# Shaping a nanobody against the Arf-GAP domain of AGD15

A surface made of loops presents a binder with charged side chains, exposed backbone and nonpolar proline rings, all close together. Its polar groups need partners to replace the water they lose, while its nonpolar groups need a close fit. Here that surface belongs to the Arf-GAP domain of AGD15, a probable ADP-ribosylation factor GTPase-activating protein from Arabidopsis thaliana.

Target sequence: SKILEALLKHPDNRECADCRSKAPRWASVNLGIFICMQCSGIHRSLGVHISQVRSITLDTWLPDQVAFMKSTGNAKGNEYWESELPQHFERSSSDTFIRAKYSEKRWVSPGAIQP

Starting nanobody: EVQLVESGGGLVQPGGSLRLSCAASGFSLSDYAMSWVRQAPGKGLEWIGRIAPGGKLTYNPSLKSLVTISRDNSKNTLYLQMNSLRAEDTATYYCARANPELRRLVPDYIAALDYWGQGTTVTVSS

Folding the sequences together gives this model.
Amino acid sequence: SKILEALLKHPDNRECADCRSKAPRWASVNLGIFICMQCSGIHRSLGVHISQVRSITLDTWLPDQVAFMKSTGNAKGNEYWESELPQHFERSSSDTFIRAKYSEKRWVSPGAIQP
Amino acid sequence: EVQLVESGGGLVQPGGSLRLSCAASGFSLSDYAMSWVRQAPGKGLEWIGRIAPGGKLTYNPSLKSLVTISRDNSKNTLYLQMNSLRAEDTATYYCARANPELRRLVPDYIAALDYWGQGTTVTVSS
């Protein structure tokens, strides 16, 4: 939709939330983040109780899902998910990193509230 | 070699303000959680607050209104701004780096700190 395309142009969302590859075209609608196709495949393997993947182009979105992406996005999402992550951490689209991030919540700060 | 050097301490009148600095070398402040801790004469260590690698700030609730933690990653320097100082704020102030493995295993913010500066002394007196 036009709203989702506008969100992808925001500087916060120009790169995949996980691997920082450019121009992500997928999203996790319950996590509120935009991700690339490769990371979206890994997210699907986490289970729907952790991550609910949609394509920006190919899927139908509910209004509440669009509103949530609008209120969150990659910067606010990663304020939570990557709060404890070293900023010089070497990123890749890897099953190990994505599982540590979302299944283990390895880099979430003590006492933080998920957006 | 990891080093932390605090500065900016000194004598200040009650009601005054002071900004302490912590110059870090041997690592990037953006890669570790950092804390400020103080020790008043004859007292134990009191945790003031921390900044996570991503910038999230957490404060000791009893000190939250008196202090502000910030950092400048380009100078690799951590700051503690203190306002409305009182005699009870007289202490040696330390910056310290958290060991990320200990943070996951130990809930005590002070127990997780593995590298400490030498401290800088603040005296609040008339």

All structures and binding effects described here are computed, not measured. Numbering is sequential along each chain. Each design makes one substitution in the template, the best design so far.

## Glycine in place of Ala112

What does removing a methyl group from the binder's CDR3 do?

Result: The modelled interaction gets stronger. Neither residue contacts the target steadily, but binder Ala33, Arg50 and Pro100 now rest against target Glu84, Pro110 and Arg106, respectively. Binder Arg104 is no longer near the like-charged target Arg106, while CDR2 loses two backbone hydrogen bonds. Glycine's flexibility may let the loop settle differently. This design becomes the template.

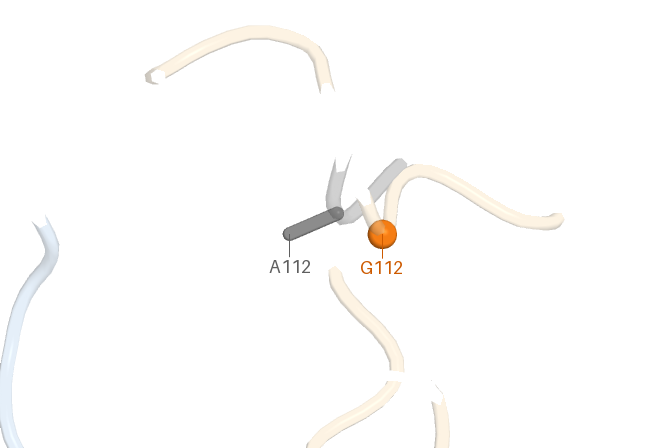
Glycine (orange) in place of Ala112 (gray), with no target residue (blue in other close-ups) near enough to draw. Here and below, any dashes link polar atoms that lie close in one sampled model; the text counts only contacts that most of the models share.

## Isoleucine in place of Asp31

How does a branched hydrocarbon fare at this CDR1 position?

Result: A large loss is predicted. Aspartate lies against target Pro86, whereas isoleucine leaves the binder without a reliable pose. In the starting design, aspartate also hydrogen-bonds to target Gln87 and His88, suggesting a polar role.

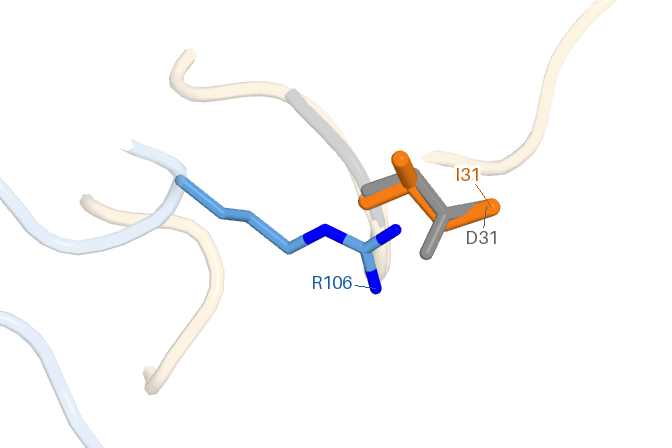
Isoleucine in place of Asp31, with target Arg106.

## Phenylalanine in place of Asp31

What about an aromatic ring here?

Result: The modelled interaction gets much weaker. Rings can stack on prolines such as target Pro86, yet no dependable pose emerges. Both replacements are larger and less polar than aspartate, and either property could be responsible.

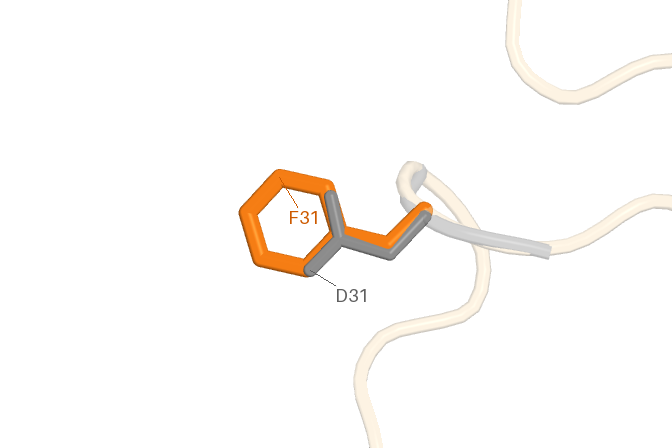
Phenylalanine in place of Asp31.

## Aspartate in place of Glu101

What follows from shortening this CDR3 acid?

Result: The predicted loss is large. Glutamate rests against target Arg106, and with aspartate the binder's placement is uncertain. Since the charge is unchanged, reach probably matters.

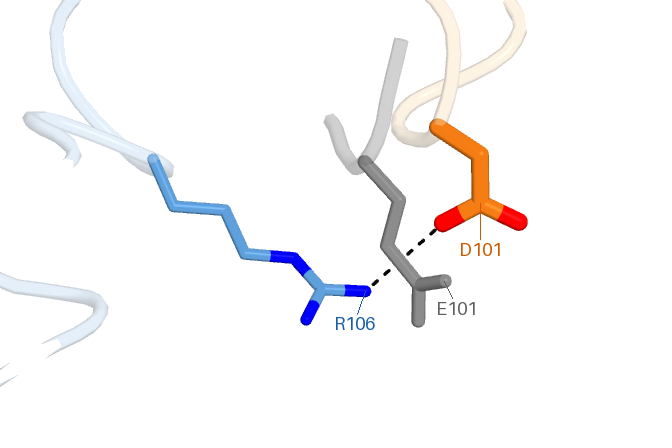
Aspartate in place of Glu101, with target Arg106.

## Histidine in place of Arg50

How does histidine serve at this CDR2 position?

Result: It greatly weakens the modelled interaction. Arginine forms a salt bridge with target Glu84 and touches target Pro110. Histidine, shorter and mostly neutral, probably cannot maintain that pairing, and no clear pose remains.

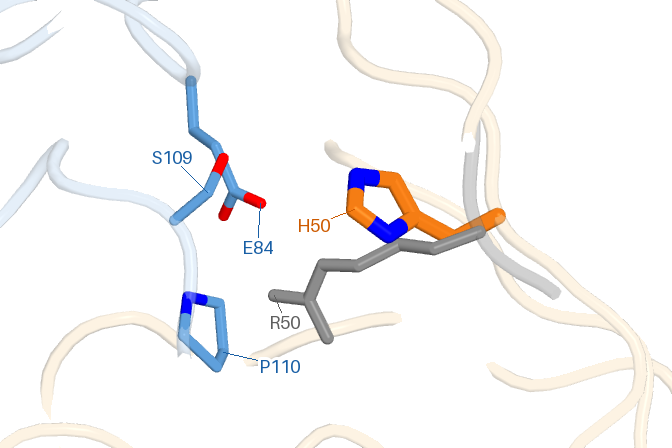
Histidine in place of Arg50, with target Glu84, Ser109 and Pro110.

## Tyrosine in place of Pro53

What does a larger ring do in CDR2?

Result: It brings a large predicted loss and an uncertain pose. Proline nestles against target Glu84, Leu85 and Pro86. Tyrosine may crowd this stretch, or the loop may depend on proline's rigidity.

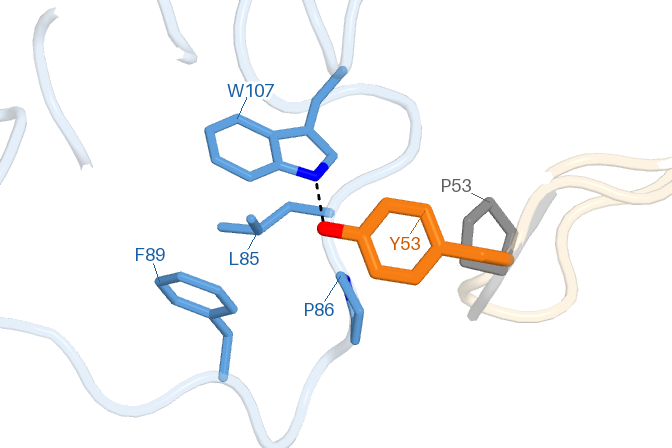
Tyrosine in place of Pro53, with target Leu85, Pro86, Phe89 and Trp107.

## Aspartate in place of Leu105

What happens when this CDR3 position turns acidic?

Result: Predicted binding stays about level, so the template keeps leucine. Neither residue has a lasting target contact. Binder Arg104 gains contacts with target Glu104 and Lys105, to no evident benefit.

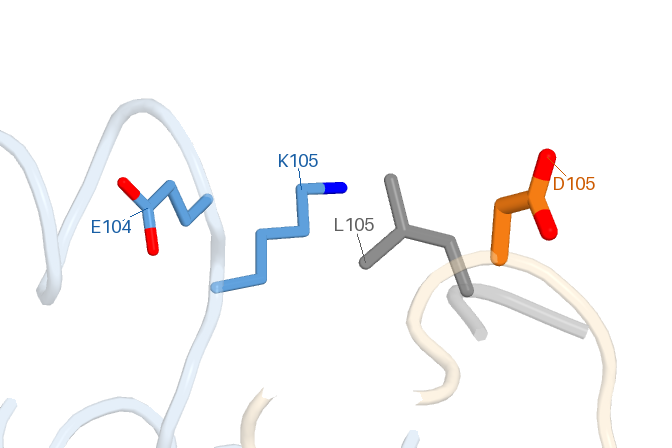
Aspartate in place of Leu105, with target Glu104 and Lys105.

## Tryptophan in place of Leu105

How does a bulky aromatic compare?

Result: The modelled interaction is essentially unchanged, and the template stands. Unlike leucine, tryptophan reaches target Lys105 and Val108, and binder Arg103 gains a salt bridge with target Glu84. Extra contacts need not add up to a predicted gain.

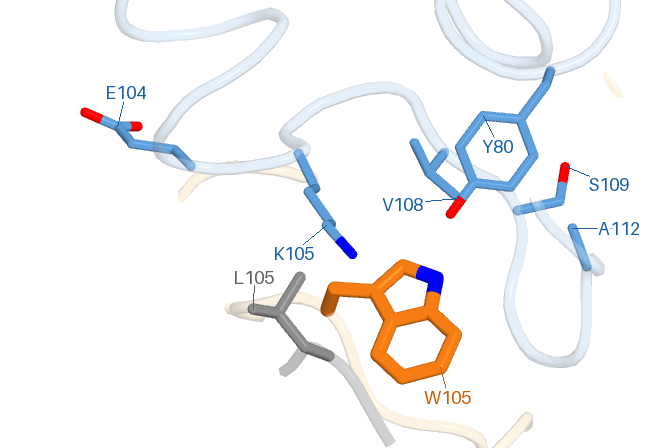
Tryptophan in place of Leu105, with target residues including Lys105 and Val108.

## Aspartate in place of Ala98

What does a charge do near the start of CDR3?

Result: Predicted binding falls sharply, and the pose becomes unreliable. Alanine has no steady target contact, so contacts do not explain this. Aspartate might disturb the loop's own structure.

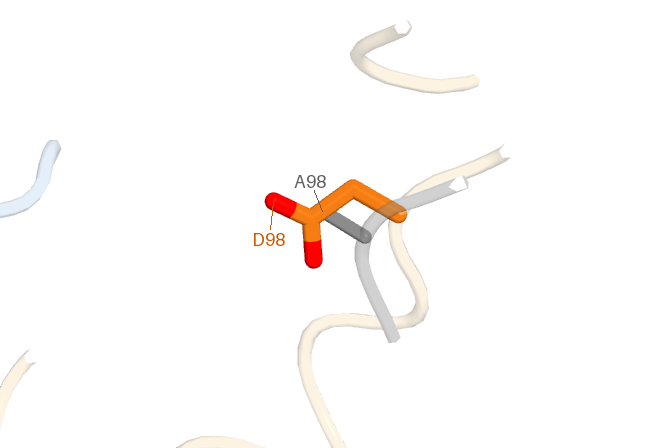
Aspartate in place of Ala98.

## Arginine in place of Leu105

Does a positive charge here alter the prediction?

Result: There is no appreciable predicted gain or loss, and leucine stays. Arginine likewise finds no steady partner, although binder Val106 now touches target Pro110.

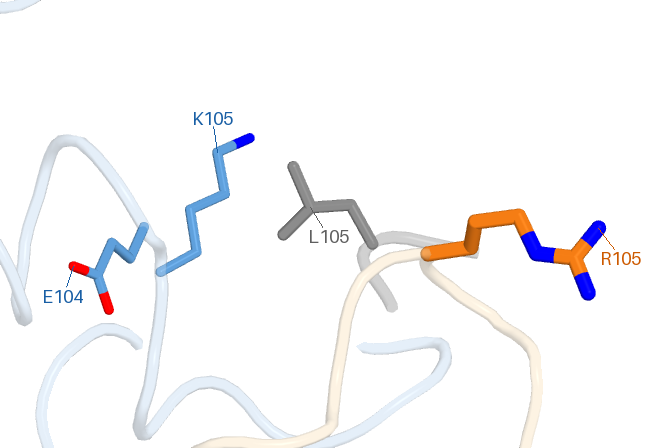
Arginine in place of Leu105, with target Glu104 and Lys105.

## Phenylalanine in place of Pro100

How does an aromatic side chain suit this CDR3 position?

Result: The modelled interaction becomes far weaker. Proline sits against target Arg106. Phenylalanine could in principle stack on arginine, but it yields no trustworthy pose.

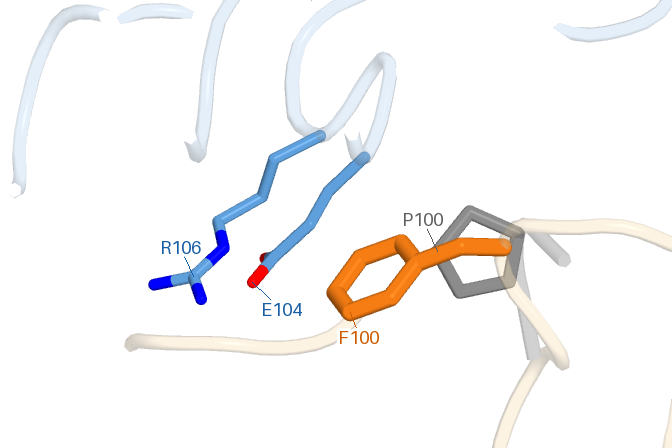
Phenylalanine in place of Pro100, with target Glu104 and Arg106.

## Phenylalanine in place of Tyr109

What comes of removing this CDR3 hydroxyl?

Result: A large predicted loss follows. Tyrosine lies against target Pro110, and although phenylalanine keeps the ring, the pose is uncertain. The hydroxyl seems to matter, though the contacts do not show why.

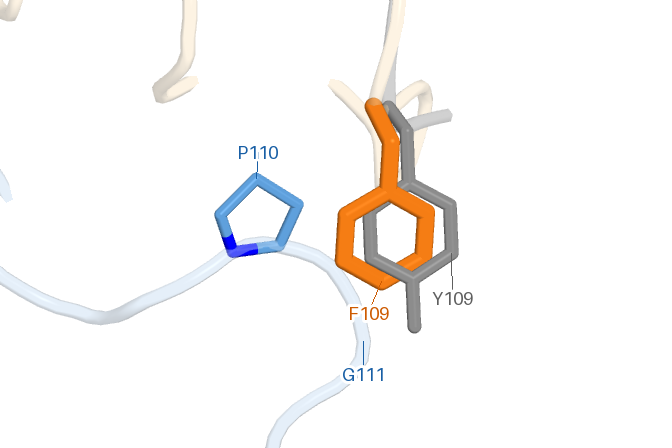
Phenylalanine in place of Tyr109, with target Pro110 and Gly111.

## Leucine in place of Tyr109

What does an aliphatic side chain do here?

Result: The modelled interaction weakens greatly. Leucine loses the contact with target Pro110, and the packing gained earlier by binder Ala33, Arg50 and Pro100 disappears. CDR2 regains its backbone hydrogen bonds and touches target Ser109 through Lys56, suggesting that the binder shifts without tyrosine.

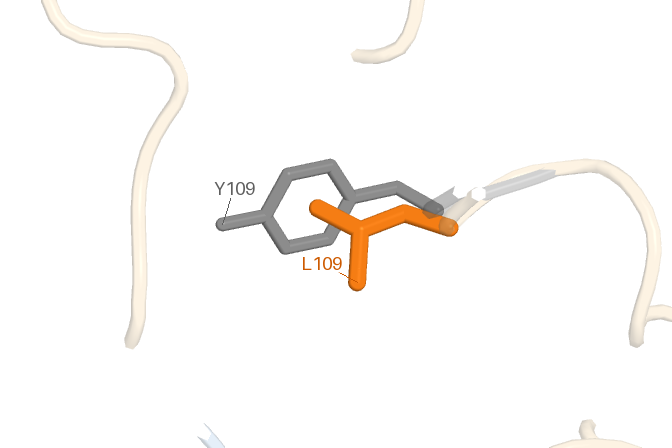
Leucine in place of Tyr109.

## Glutamine in place of Pro100

How does a flexible, polar residue compare with this proline?

Result: The predicted loss is large, with no reliable pose to preserve the contact with target Arg106. Because aromatic and polar replacements fare alike, proline's compact shape or backbone constraint probably counts.

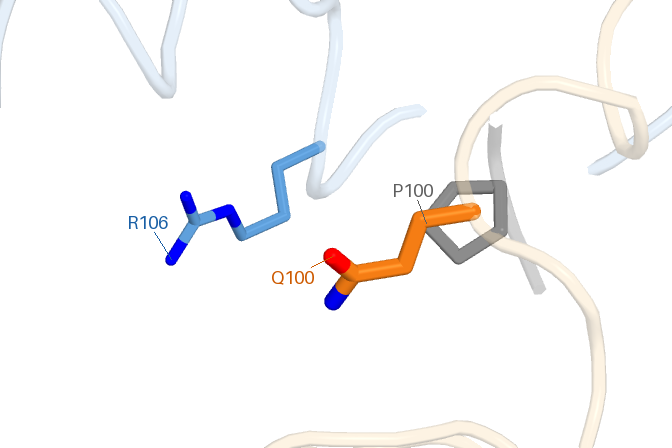
Glutamine in place of Pro100, with target Arg106.

## Aspartate in place of Pro107

What happens when another CDR3 proline gives way to an acid?

Result: A slight gain is predicted, and the template takes the substitution. Proline only grazes target Pro110 and Gly111, and aspartate just brushes Gly111. Neighbouring binder Val106 gains a backbone hydrogen bond with target Gly111, perhaps because the loop is freer to adjust.

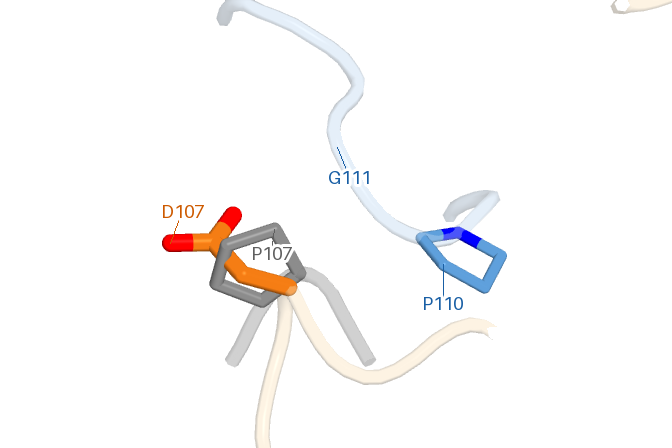
Aspartate in place of Pro107, with target Pro110 and Gly111.

## Leucine in place of Ser30

What does a larger, nonpolar residue do at this CDR1 position?

Result: The modelled interaction gets stronger, and leucine is kept. It retains serine's backbone hydrogen bond and packing with target Gln87 while also reaching target His88. Binder Asp31 gains a hydrogen bond to the backbone of target Gln87. The broader contact plausibly steadies CDR1.

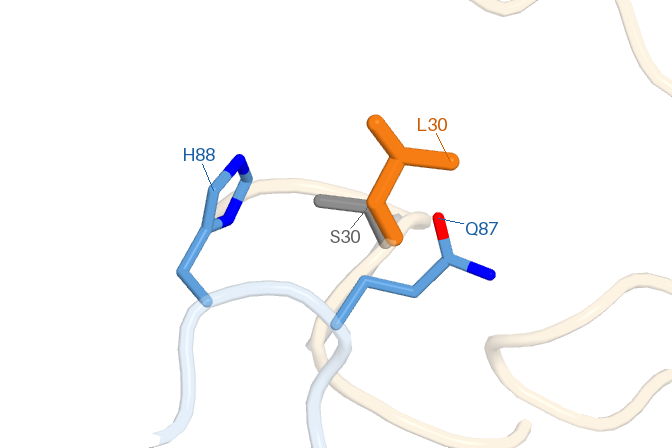
Leucine in place of Ser30, with target Gln87 and His88.

## What this target wants from a binder

The best design combines leucine in place of Ser30, aspartate in place of Pro107 and glycine in place of Ala112. Its predicted gain over the start is large, and its interface is modelled with moderate confidence.

Final sequence: EVQLVESGGGLVQPGGSLRLSCAASGFSLLDYAMSWVRQAPGKGLEWIGRIAPGGKLTYNPSLKSLVTISRDNSKNTLYLQMNSLRAEDTATYYCARANPELRRLVDDYIAGLDYWGQGTTVTVSS

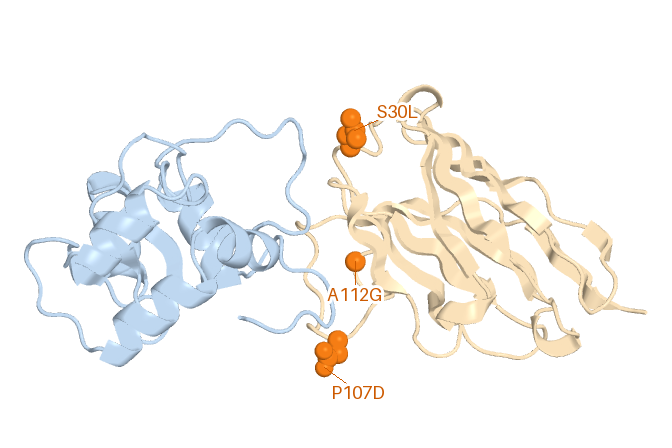
The final complex, with the target pale blue, the binder pale orange and the substituted side chains as orange spheres.

In CDR1, the predictions favor nonpolar Leu30 beside small, polar Asp31, together covering target Pro86 to His88. In CDR2, they favor long, positive Arg50 opposite target Glu84, with compact Pro53 nearby. In CDR3, they favor rigid Pro100 and the longer acid Glu101 against target Arg106, and Tyr109, hydroxyl included, against target Pro110.

Binder Gly112 and, more modestly, Asp107 appear to help indirectly through loop shape, while position 105 tolerates varied chemistry without predicted benefit. The predictions argue against bulky hydrophobic residues at binder position 31, aspartate at 98, and even conservative substitutions at 101 and 109.